Designing a minibinder against a Negativicutes nucleotidyltransferase domain-containing protein

A tryptophan on a target helix is the landmark of this binding site, with a tyrosine and lysines to one side and aliphatic residues and acidic loops to the other. The target is a nucleotidyltransferase domain-containing protein from Negativicutes, and the sequence shown may be one domain of it.

Target sequence: MCTAAKLKIITAAVVKSVLLVSDKVEKIILFGSQARGDGTAESDIDILVVVDEPSEDIYDLKKLIWKHTNDISLQYDEVISLIMKSVSEYDRMRNTLFYENVAREGIELYGRAS

Starting binder, 64 residues: DDEEELAALMQKFIRFYFLYEYFEKKAKTENDKEAKKESHILMDALFKLFQAILRVYKRIRRAQ

The predicted pose of the binder on its target:
Amino acid sequence: MCTAAKLKIITAAVVKSVLLVSDKVEKIILFGSQARGDGTAESDIDILVVVDEPSEDIYDLKKLIWKHTNDISLQYDEVISLIMKSVSEYDRMRNTLFYENVAREGIELYGRAS
Amino acid sequence: DDEEELAALMQKFIRFYFLYEYFEKKAKTENDKEAKKESHILMDALFKLFQAILRVYKRIRRAQ
């Protein structure tokens, strides 16, 4: 299990890296076992990034963010499982179990102010 | 065994990486929409393979 101090350092590094790559990030959310506090030694750090980009433009952004999160994973010996969705994709998921789990258990690491 | 699993995952990652490079280059130089679709599928697969590699690697290191 990732310690609270280690988790804080890693999530801060991920947020910084994501925001350096894109100025269209709507939210960044920690979810899954680390957000619930019931992770094991083998648990991933699950992060959702919602971006205000068309779905077809997301792949170039994924590639850049993937490079940074992989570096962080290697540095801290933790697996970062990053899911990226456009705002439109995320809105279409409103009635899915995934969305409801994120809404219930997610910890917002970053949110764009309106 | 974890070391055999790691080697197999790394071998698959390398194969998919060369296929990804081929289709990405073809998509850009020939404006080939099917090659672009293939490159995106392969990129998603490579991302998942890298995560699987990290999970096995972490398991090996922490067993020591």
């Amino acid at each position: 299990m990732c310690t609270a101090a280690k988790l804080k350092i890693i999530t801060a590094a991920v947020v910084k890296s994501v925001l350096l790559v894109s100025d269209k990030v709507e939210k960044i959310i920690l979810f899954g076992s680390q957000a619930r506090g019931d992770g094991t030694a083998e648990s991933d750090i699950d992060i959702l990034v919602v971006v205000d980009e068309p779905s077809e433009d997301i792949y170039d952004l994924k590639k850049l963010i993937w490079k940074h999160t992989n570096d962080i994973s290697l540095q801290y010996d933790e697996v970062i499982s990053l899911i990226m969705k456009s705002v439109s994709e995320y809105d279409r998921m409103r009635n899915t179990l995934f969305y409801e789990n994120v809404a219930r258990e997610g910890i917002e690491l970053y949110g764009r102010a309106s | 065994d974890d070391e055999e699993e790691l080697a197999a995952l790394m071998q698959k990652f390398i194969r998919f990486y060369f296929l990804y490079e081929y289709f990405e280059k073809k998509a850009k130089t020939e404006n080939d929409k099917e090659a672009k679709k293939e490159s995106h599928i392969l990129m998603d697969a490579l991302f998942k393979l890298f995560q699987a590699i990290l999970r096995v690697y972490k398991r090996i290191r922490r067993a020591q």

All structures and binding outcomes here come from computation, and none has been measured. Each variant is made from the baseline, the best design so far, and compared with it. Target residues are always identified as such; all others belong to the binder.

1. Problem: Assess whether E24Y+Y57R damages predicted binding to the target. Solution: It doesn't; predicted binding improves. On helix 1, E24 gives up a salt bridge with target K63 for a tyrosine that only grazes target D60 and K63. On helix 2, Y57 has no lasting contact, whereas R57 lies against target L74 and pairs with target D77. A positive charge plausibly suits that acidic loop, but neither replacement is tested alone. Both enter the baseline.

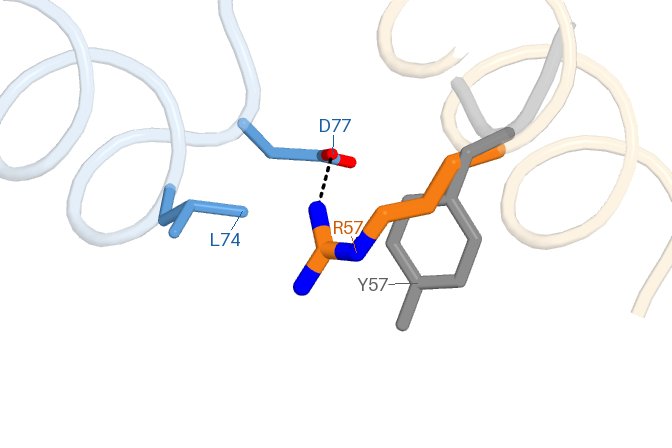
Y57R beside target L74 and D77, with the old side chain in gray, the new one in orange and target residues in blue. These views use one predicted model apiece and draw its polar contacts as dashes; the text follows the consensus of the predictions, so the two can differ.

2. Problem: Does Q51H leave predicted binding unchanged? Solution: No, it goes down. Q51, on helix 2, rests on target V79. Histidine keeps that contact, reaches target S81 and hydrogen-bonds to the backbone of target I80, but L54 and R57 both lose their hold on target L74. The rigid ring may push the neighboring helix surface out of position. The baseline keeps Q51.

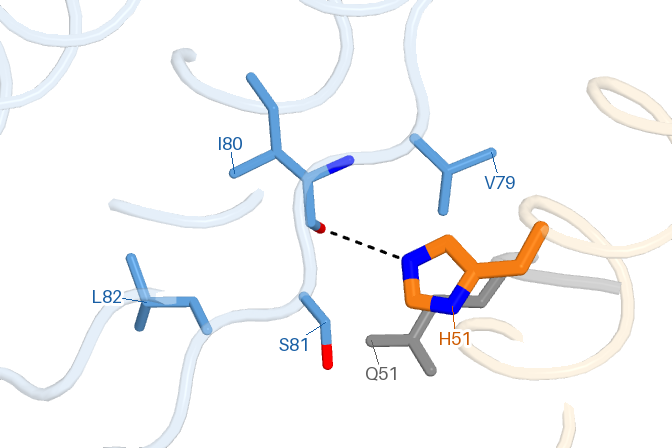
Q51H with target V79, I80, S81 and L82.

3. Problem: Say whether E21M+R55Q raises predicted binding. Solution: It doesn't; it lowers it sharply. In the baseline, E21 on helix 1 has no steady partner, while R55 on helix 2 forms a salt bridge with target D44 and leans on target V79. The variant cannot be placed reliably on the target, so its contacts are unknown. Losing the arginine is a reasonable suspect, though the replacements are not separated. Neither is kept.

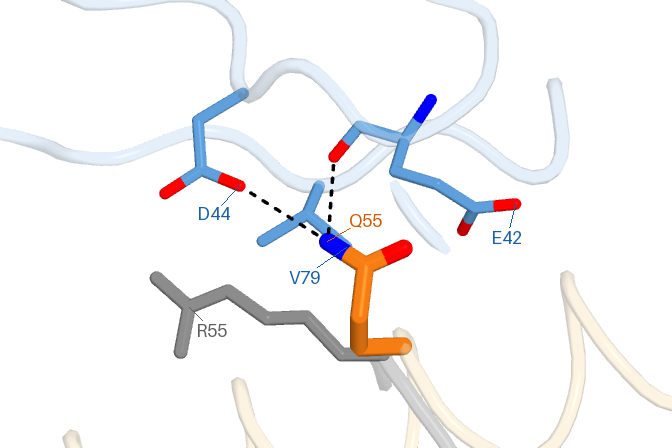
R55Q with target E42, D44 and V79.

4. Problem: Assess whether L46M damages modelled binding. Solution: It doesn't; modelled binding is about stable. Neither leucine nor methionine at this helix 2 position holds a steady contact with the target, so exchanging these similarly sized hydrophobic side chains probably alters little. L46 stays.

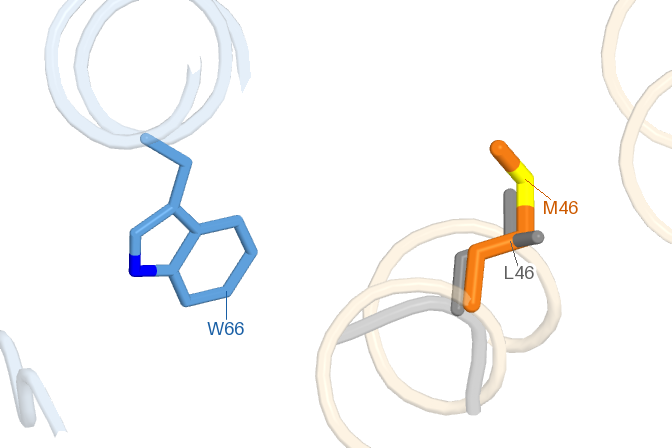
L46M with target W66.

5. Problem: Does F47M leave computed binding unchanged? Solution: No, it goes up. F47, on helix 2, sits against target W66, and methionine keeps that contact while extending to target K62 and L82. Elsewhere, M43 gains target K62, L46 meets target W66 and K28 pairs with target D60, although R57 slips off target L74. A flexible hydrophobic chain seems to fit here better than a flat ring. F47M joins the baseline.

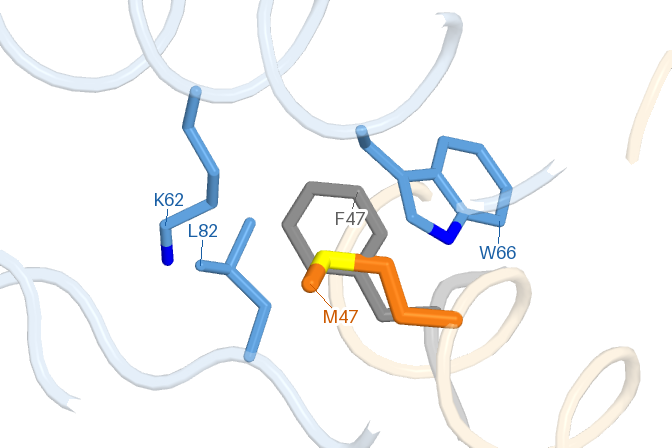
F47M among target K62, W66 and L82.

6. Problem: Say whether D44I raises predicted binding. Solution: It doesn't; it lowers it greatly. The binder's D44, on helix 2, nestles against target Y59, hydrogen-bonds to it and forms a salt bridge with target K62. Isoleucine can make neither polar interaction and only brushes target Y59. Nearby packing also suffers, including that of M47 on target L82. The position appears to need a polar partner for these residues, and D44 is retained.

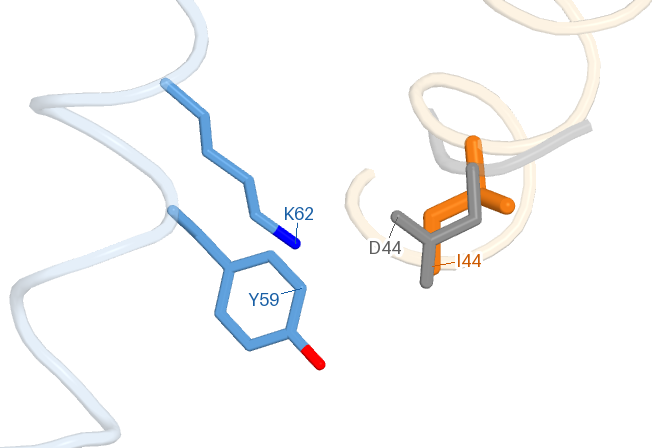
D44I beside target Y59 and K62.

7. Problem: Assess whether F13Y damages predicted binding. Solution: It does; predicted binding suffers. F13 reaches from helix 1 to target W66, which tyrosine hardly touches. M43 gains contact with that tryptophan, but F50 loses it and M47 leaves target L82. The added hydroxyl may be awkward to accommodate in this hydrophobic cluster. The baseline keeps F13.

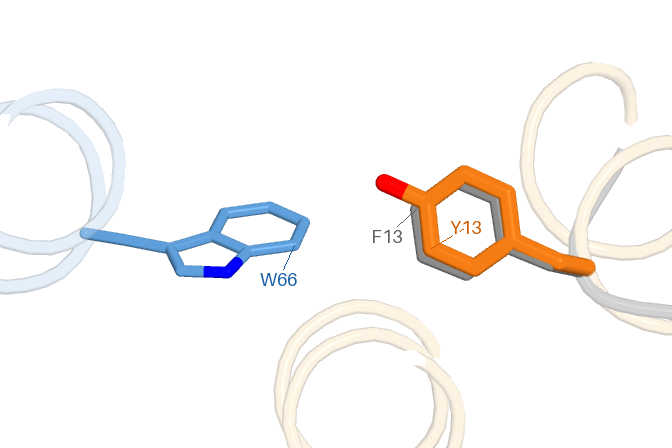
F13Y with target W66.

8. Problem: Does L54Y leave modelled binding unchanged? Solution: No, it goes far down. L54, on helix 2, lies against target L74 and V79. Tyrosine retains these, spreads onto target D77 and E78, and hydrogen-bonds to target D77 and the backbone of target S73, while F50 loses target L74. The added contacts do not explain the drop; perhaps the ring is too bulky for a space that suits leucine. L54 stays.

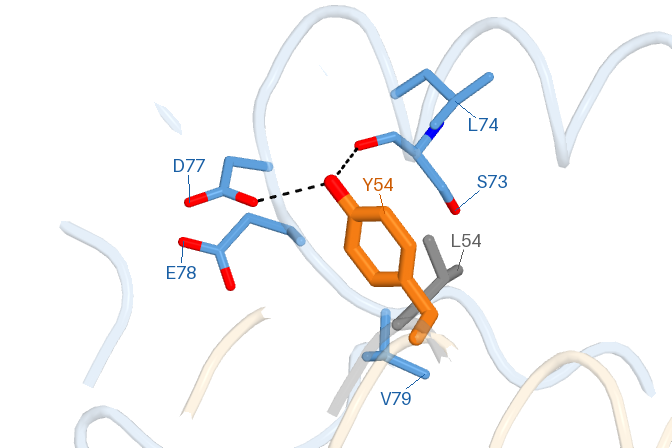
L54Y among target S73, L74, D77, E78 and V79.

9. Problem: Say whether Y20K raises computed binding. Solution: It doesn't; it lowers it steeply. Y20, on helix 1, offers its ring as a resting surface for target K63. Lysine instead puts a positive charge near that positive side chain, and M43, L46 and M47 lose packing as well. Repulsion and the missing ring probably both contribute. Y20 is retained.

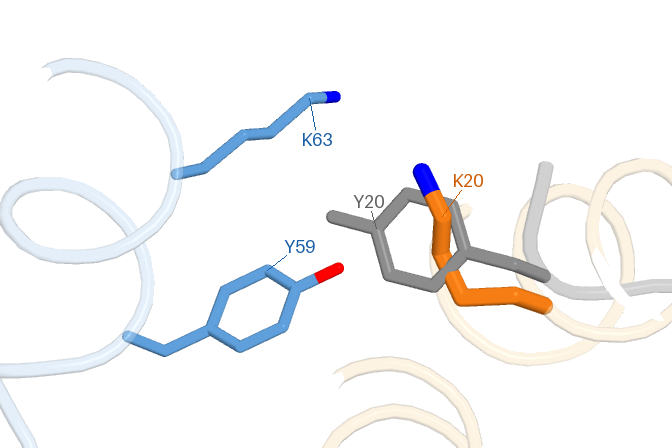
Y20K with target Y59 and K63.

10. Problem: Assess whether D44N damages predicted binding. Solution: It does; predicted binding suffers, though less than with isoleucine. Asparagine hydrogen-bonds to target Y59 and K62, but lacks aspartate's salt bridge and its packing on the tyrosine. Together, the variants at this position suggest that hydrogen bonding helps and that a negative charge helps further. The baseline keeps D44.

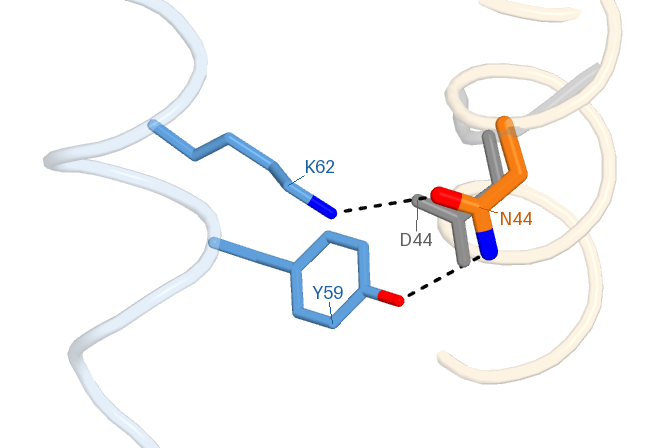
D44N beside target Y59 and K62.

11. Problem: Does Q51A leave modelled binding unchanged? Solution: No, it goes up. Q51 now contacts target V79 and S81, whereas alanine only skims target V79. L46 also loses target W66, and F50 loses target L74, so contacts alone do not account for the gain. Given the histidine result, a small side chain may let helix 2 settle more comfortably, and alanine also favors helix formation. Q51A enters the baseline.

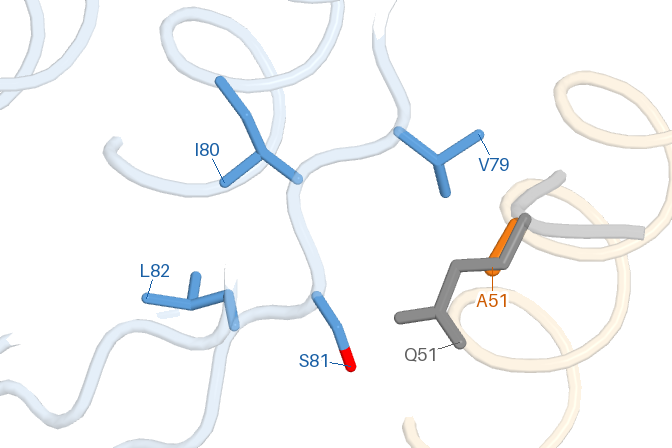
Q51A with target V79, I80, S81 and L82.

12. Problem: Say whether Y17F raises predicted binding. Solution: It doesn't; predicted binding is roughly flat. Neither ring at this helix 1 position engages the target steadily, so the hydroxyl seems to contribute little. Y17 stays.

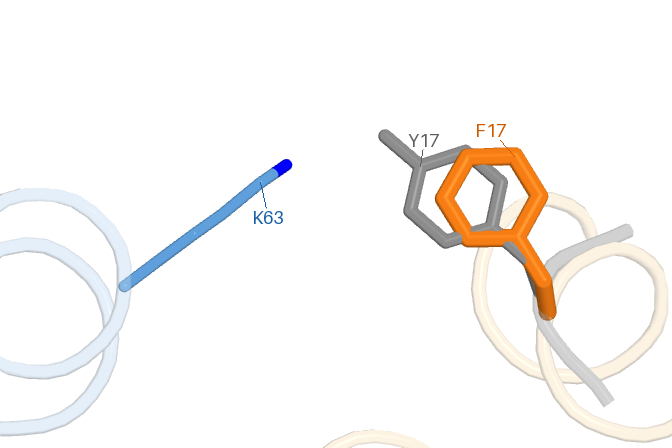
Y17F with target K63.

13. Problem: Assess whether A7L damages computed binding. Solution: It doesn't; computed binding is essentially stable. A7 lies on helix 1 away from the target, and the longer leucine finds no partner either. The baseline keeps A7.

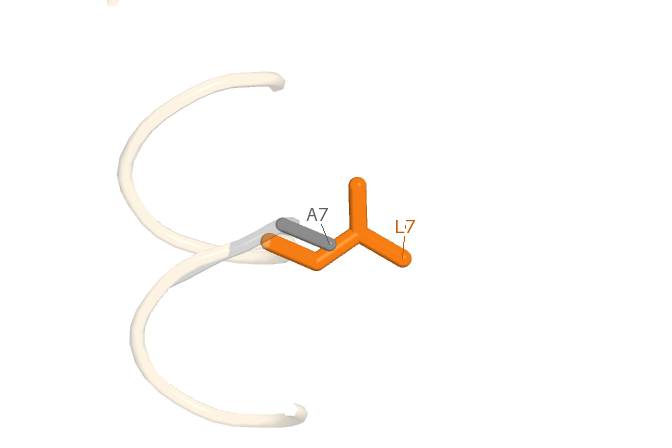
A7L, with no target residue near enough to be drawn.

14. Problem: Does M43V+R61K leave predicted binding unchanged? Solution: No, it goes down. Both positions are on helix 2. M43 spans target Y59, K62, K63 and W66, while the shorter valine reaches only target Y59 and K63. K61 preserves the salt bridge that R61 makes with target D77. Elsewhere, Y20 and L46 gain contacts, but K28 parts from target D60. Lost reach at position 43 is the likelier cause, although it is not isolated. Neither replacement is kept.

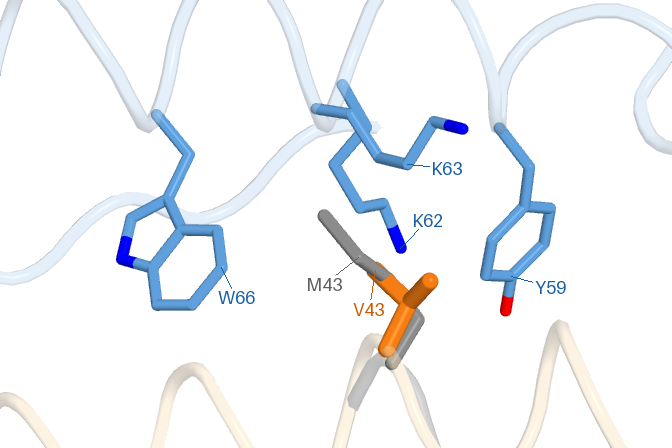
M43V among target Y59, K62, K63 and W66.

15. Problem: Say whether F18D raises modelled binding. Solution: It doesn't; modelled binding is about level. Trading an aromatic ring for a charge is a drastic chemical change, but neither side chain at this helix 1 position contacts the target steadily, which probably explains the tolerance. F18 stays.

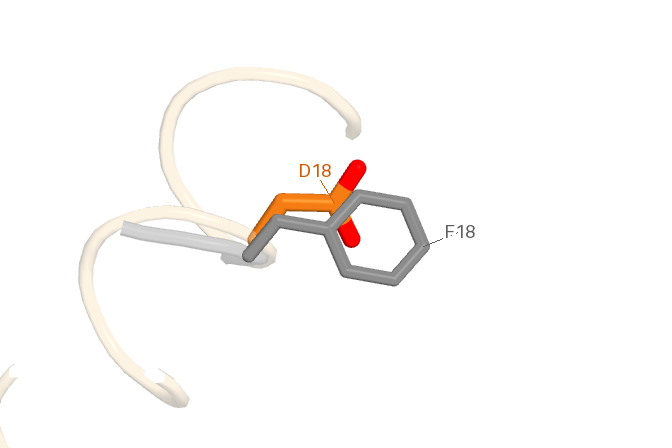
F18D, with no target residue close enough to appear.

16. Problem: Assess whether F13I+Y20R damages predicted binding. Solution: It does; predicted binding suffers badly. Isoleucine loses the contact of F13 with target W66, and arginine replaces the packing of Y20 on target K63 with a like charge. M47, F50 and L54 also shed contacts. The result echoes Y20K, but either replacement could contribute, and the baseline takes neither.

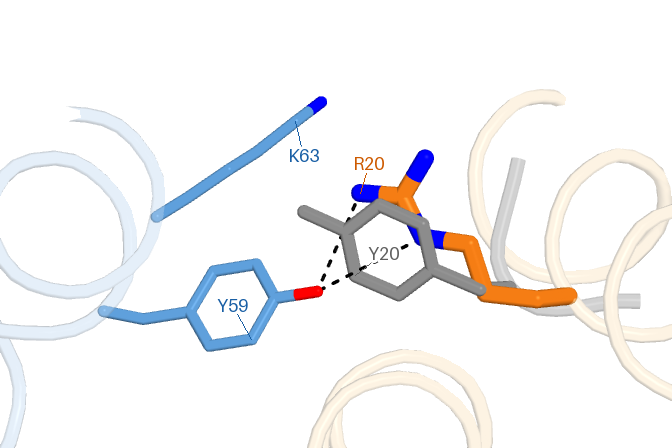
Y20R with target Y59 and K63.

17. Problem: Does Y17F+F50V leave computed binding unchanged? Solution: Yes, more or less. Position 17 again has no steady partner. On helix 2, F50 covers target W66 and N70, while valine keeps only the tryptophan, and F13 loses its contact with target W66. Since Y17F alone changes little, position 50 appears to tolerate a smaller hydrophobic residue. The baseline stays as it is.

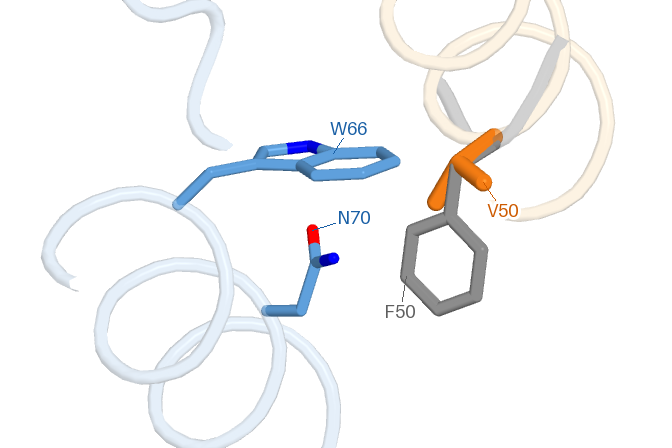
F50V beside target W66 and N70.

18. Problem: Say whether E21N+R61K raises predicted binding. Solution: It doesn't; predicted binding is nearly flat. In this baseline E21 forms a salt bridge with target K63, which asparagine gives up. Lysine at 61 keeps arginine's pairing with target D77 and also lies against it. This tolerance supports, without proving, the suspicion that R55Q and M43V drive the losses in variants 3 and 14. Neither replacement is carried forward.

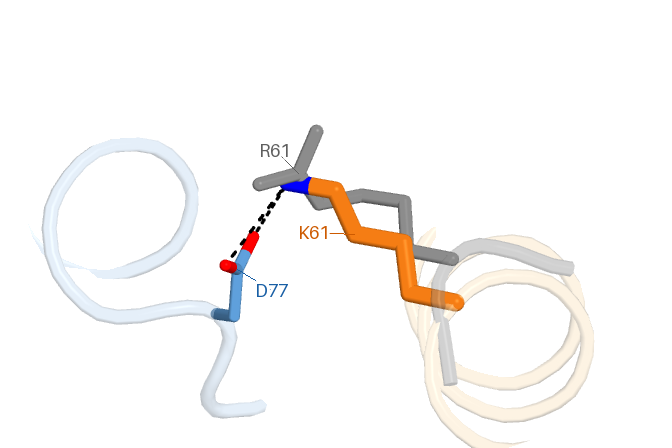
R61K beside target D77.

The best design overall is variant 11, which carries E24Y+F47M+Q51A+Y57R. It is predicted to bind far better than the starting design, and its interface is modelled with confidence.

Final sequence: DDEEELAALMQKFIRFYFLYEYFYKKAKTENDKEAKKESHILMDALMKLFAAILRVRKRIRRAQ

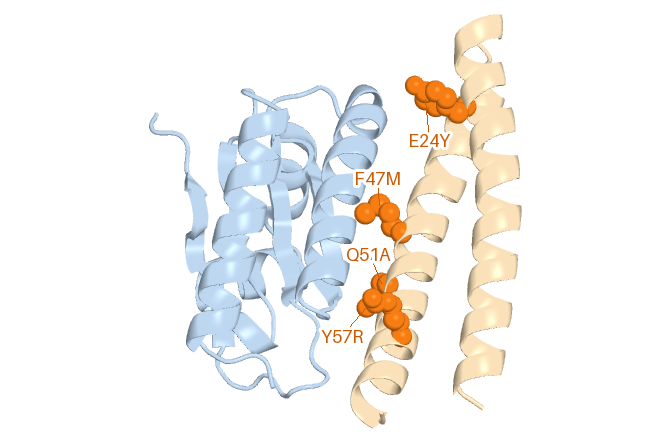
The whole final complex, with the target in pale blue, the binder in pale orange and the side chains from E24Y+F47M+Q51A+Y57R as orange spheres.

Around target W66, the predictions favor a hydrophobic cluster with flexible methionines at 43 and 47, phenylalanine over tyrosine at 13, and phenylalanine or valine at 50. Farther along helix 2, they favor a small alanine at 51 and a leucine at 54 against target L74 and V79.

On either side, they favor complementary charge. Target Y59 and K62 are best matched by aspartate at binder position 44, and target K63 by an uncharged tyrosine at 20, while Y24 and K28 meet target D60. The acidic loops face basic residues: R55 pairs with target D44, and R57, K58, R61 and R62 engage the stretch formed by target D77 and E78.

The predictions disfavor a positive charge at 20, loss of the negative charge at 44, histidine at 51 and tyrosine at 54, even though these rings add hydrogen bonds. Less certainly, they disfavor shortening M43 or neutralizing R55. The replacements tried at 7, 17, 18 and 46 make little difference to predicted binding.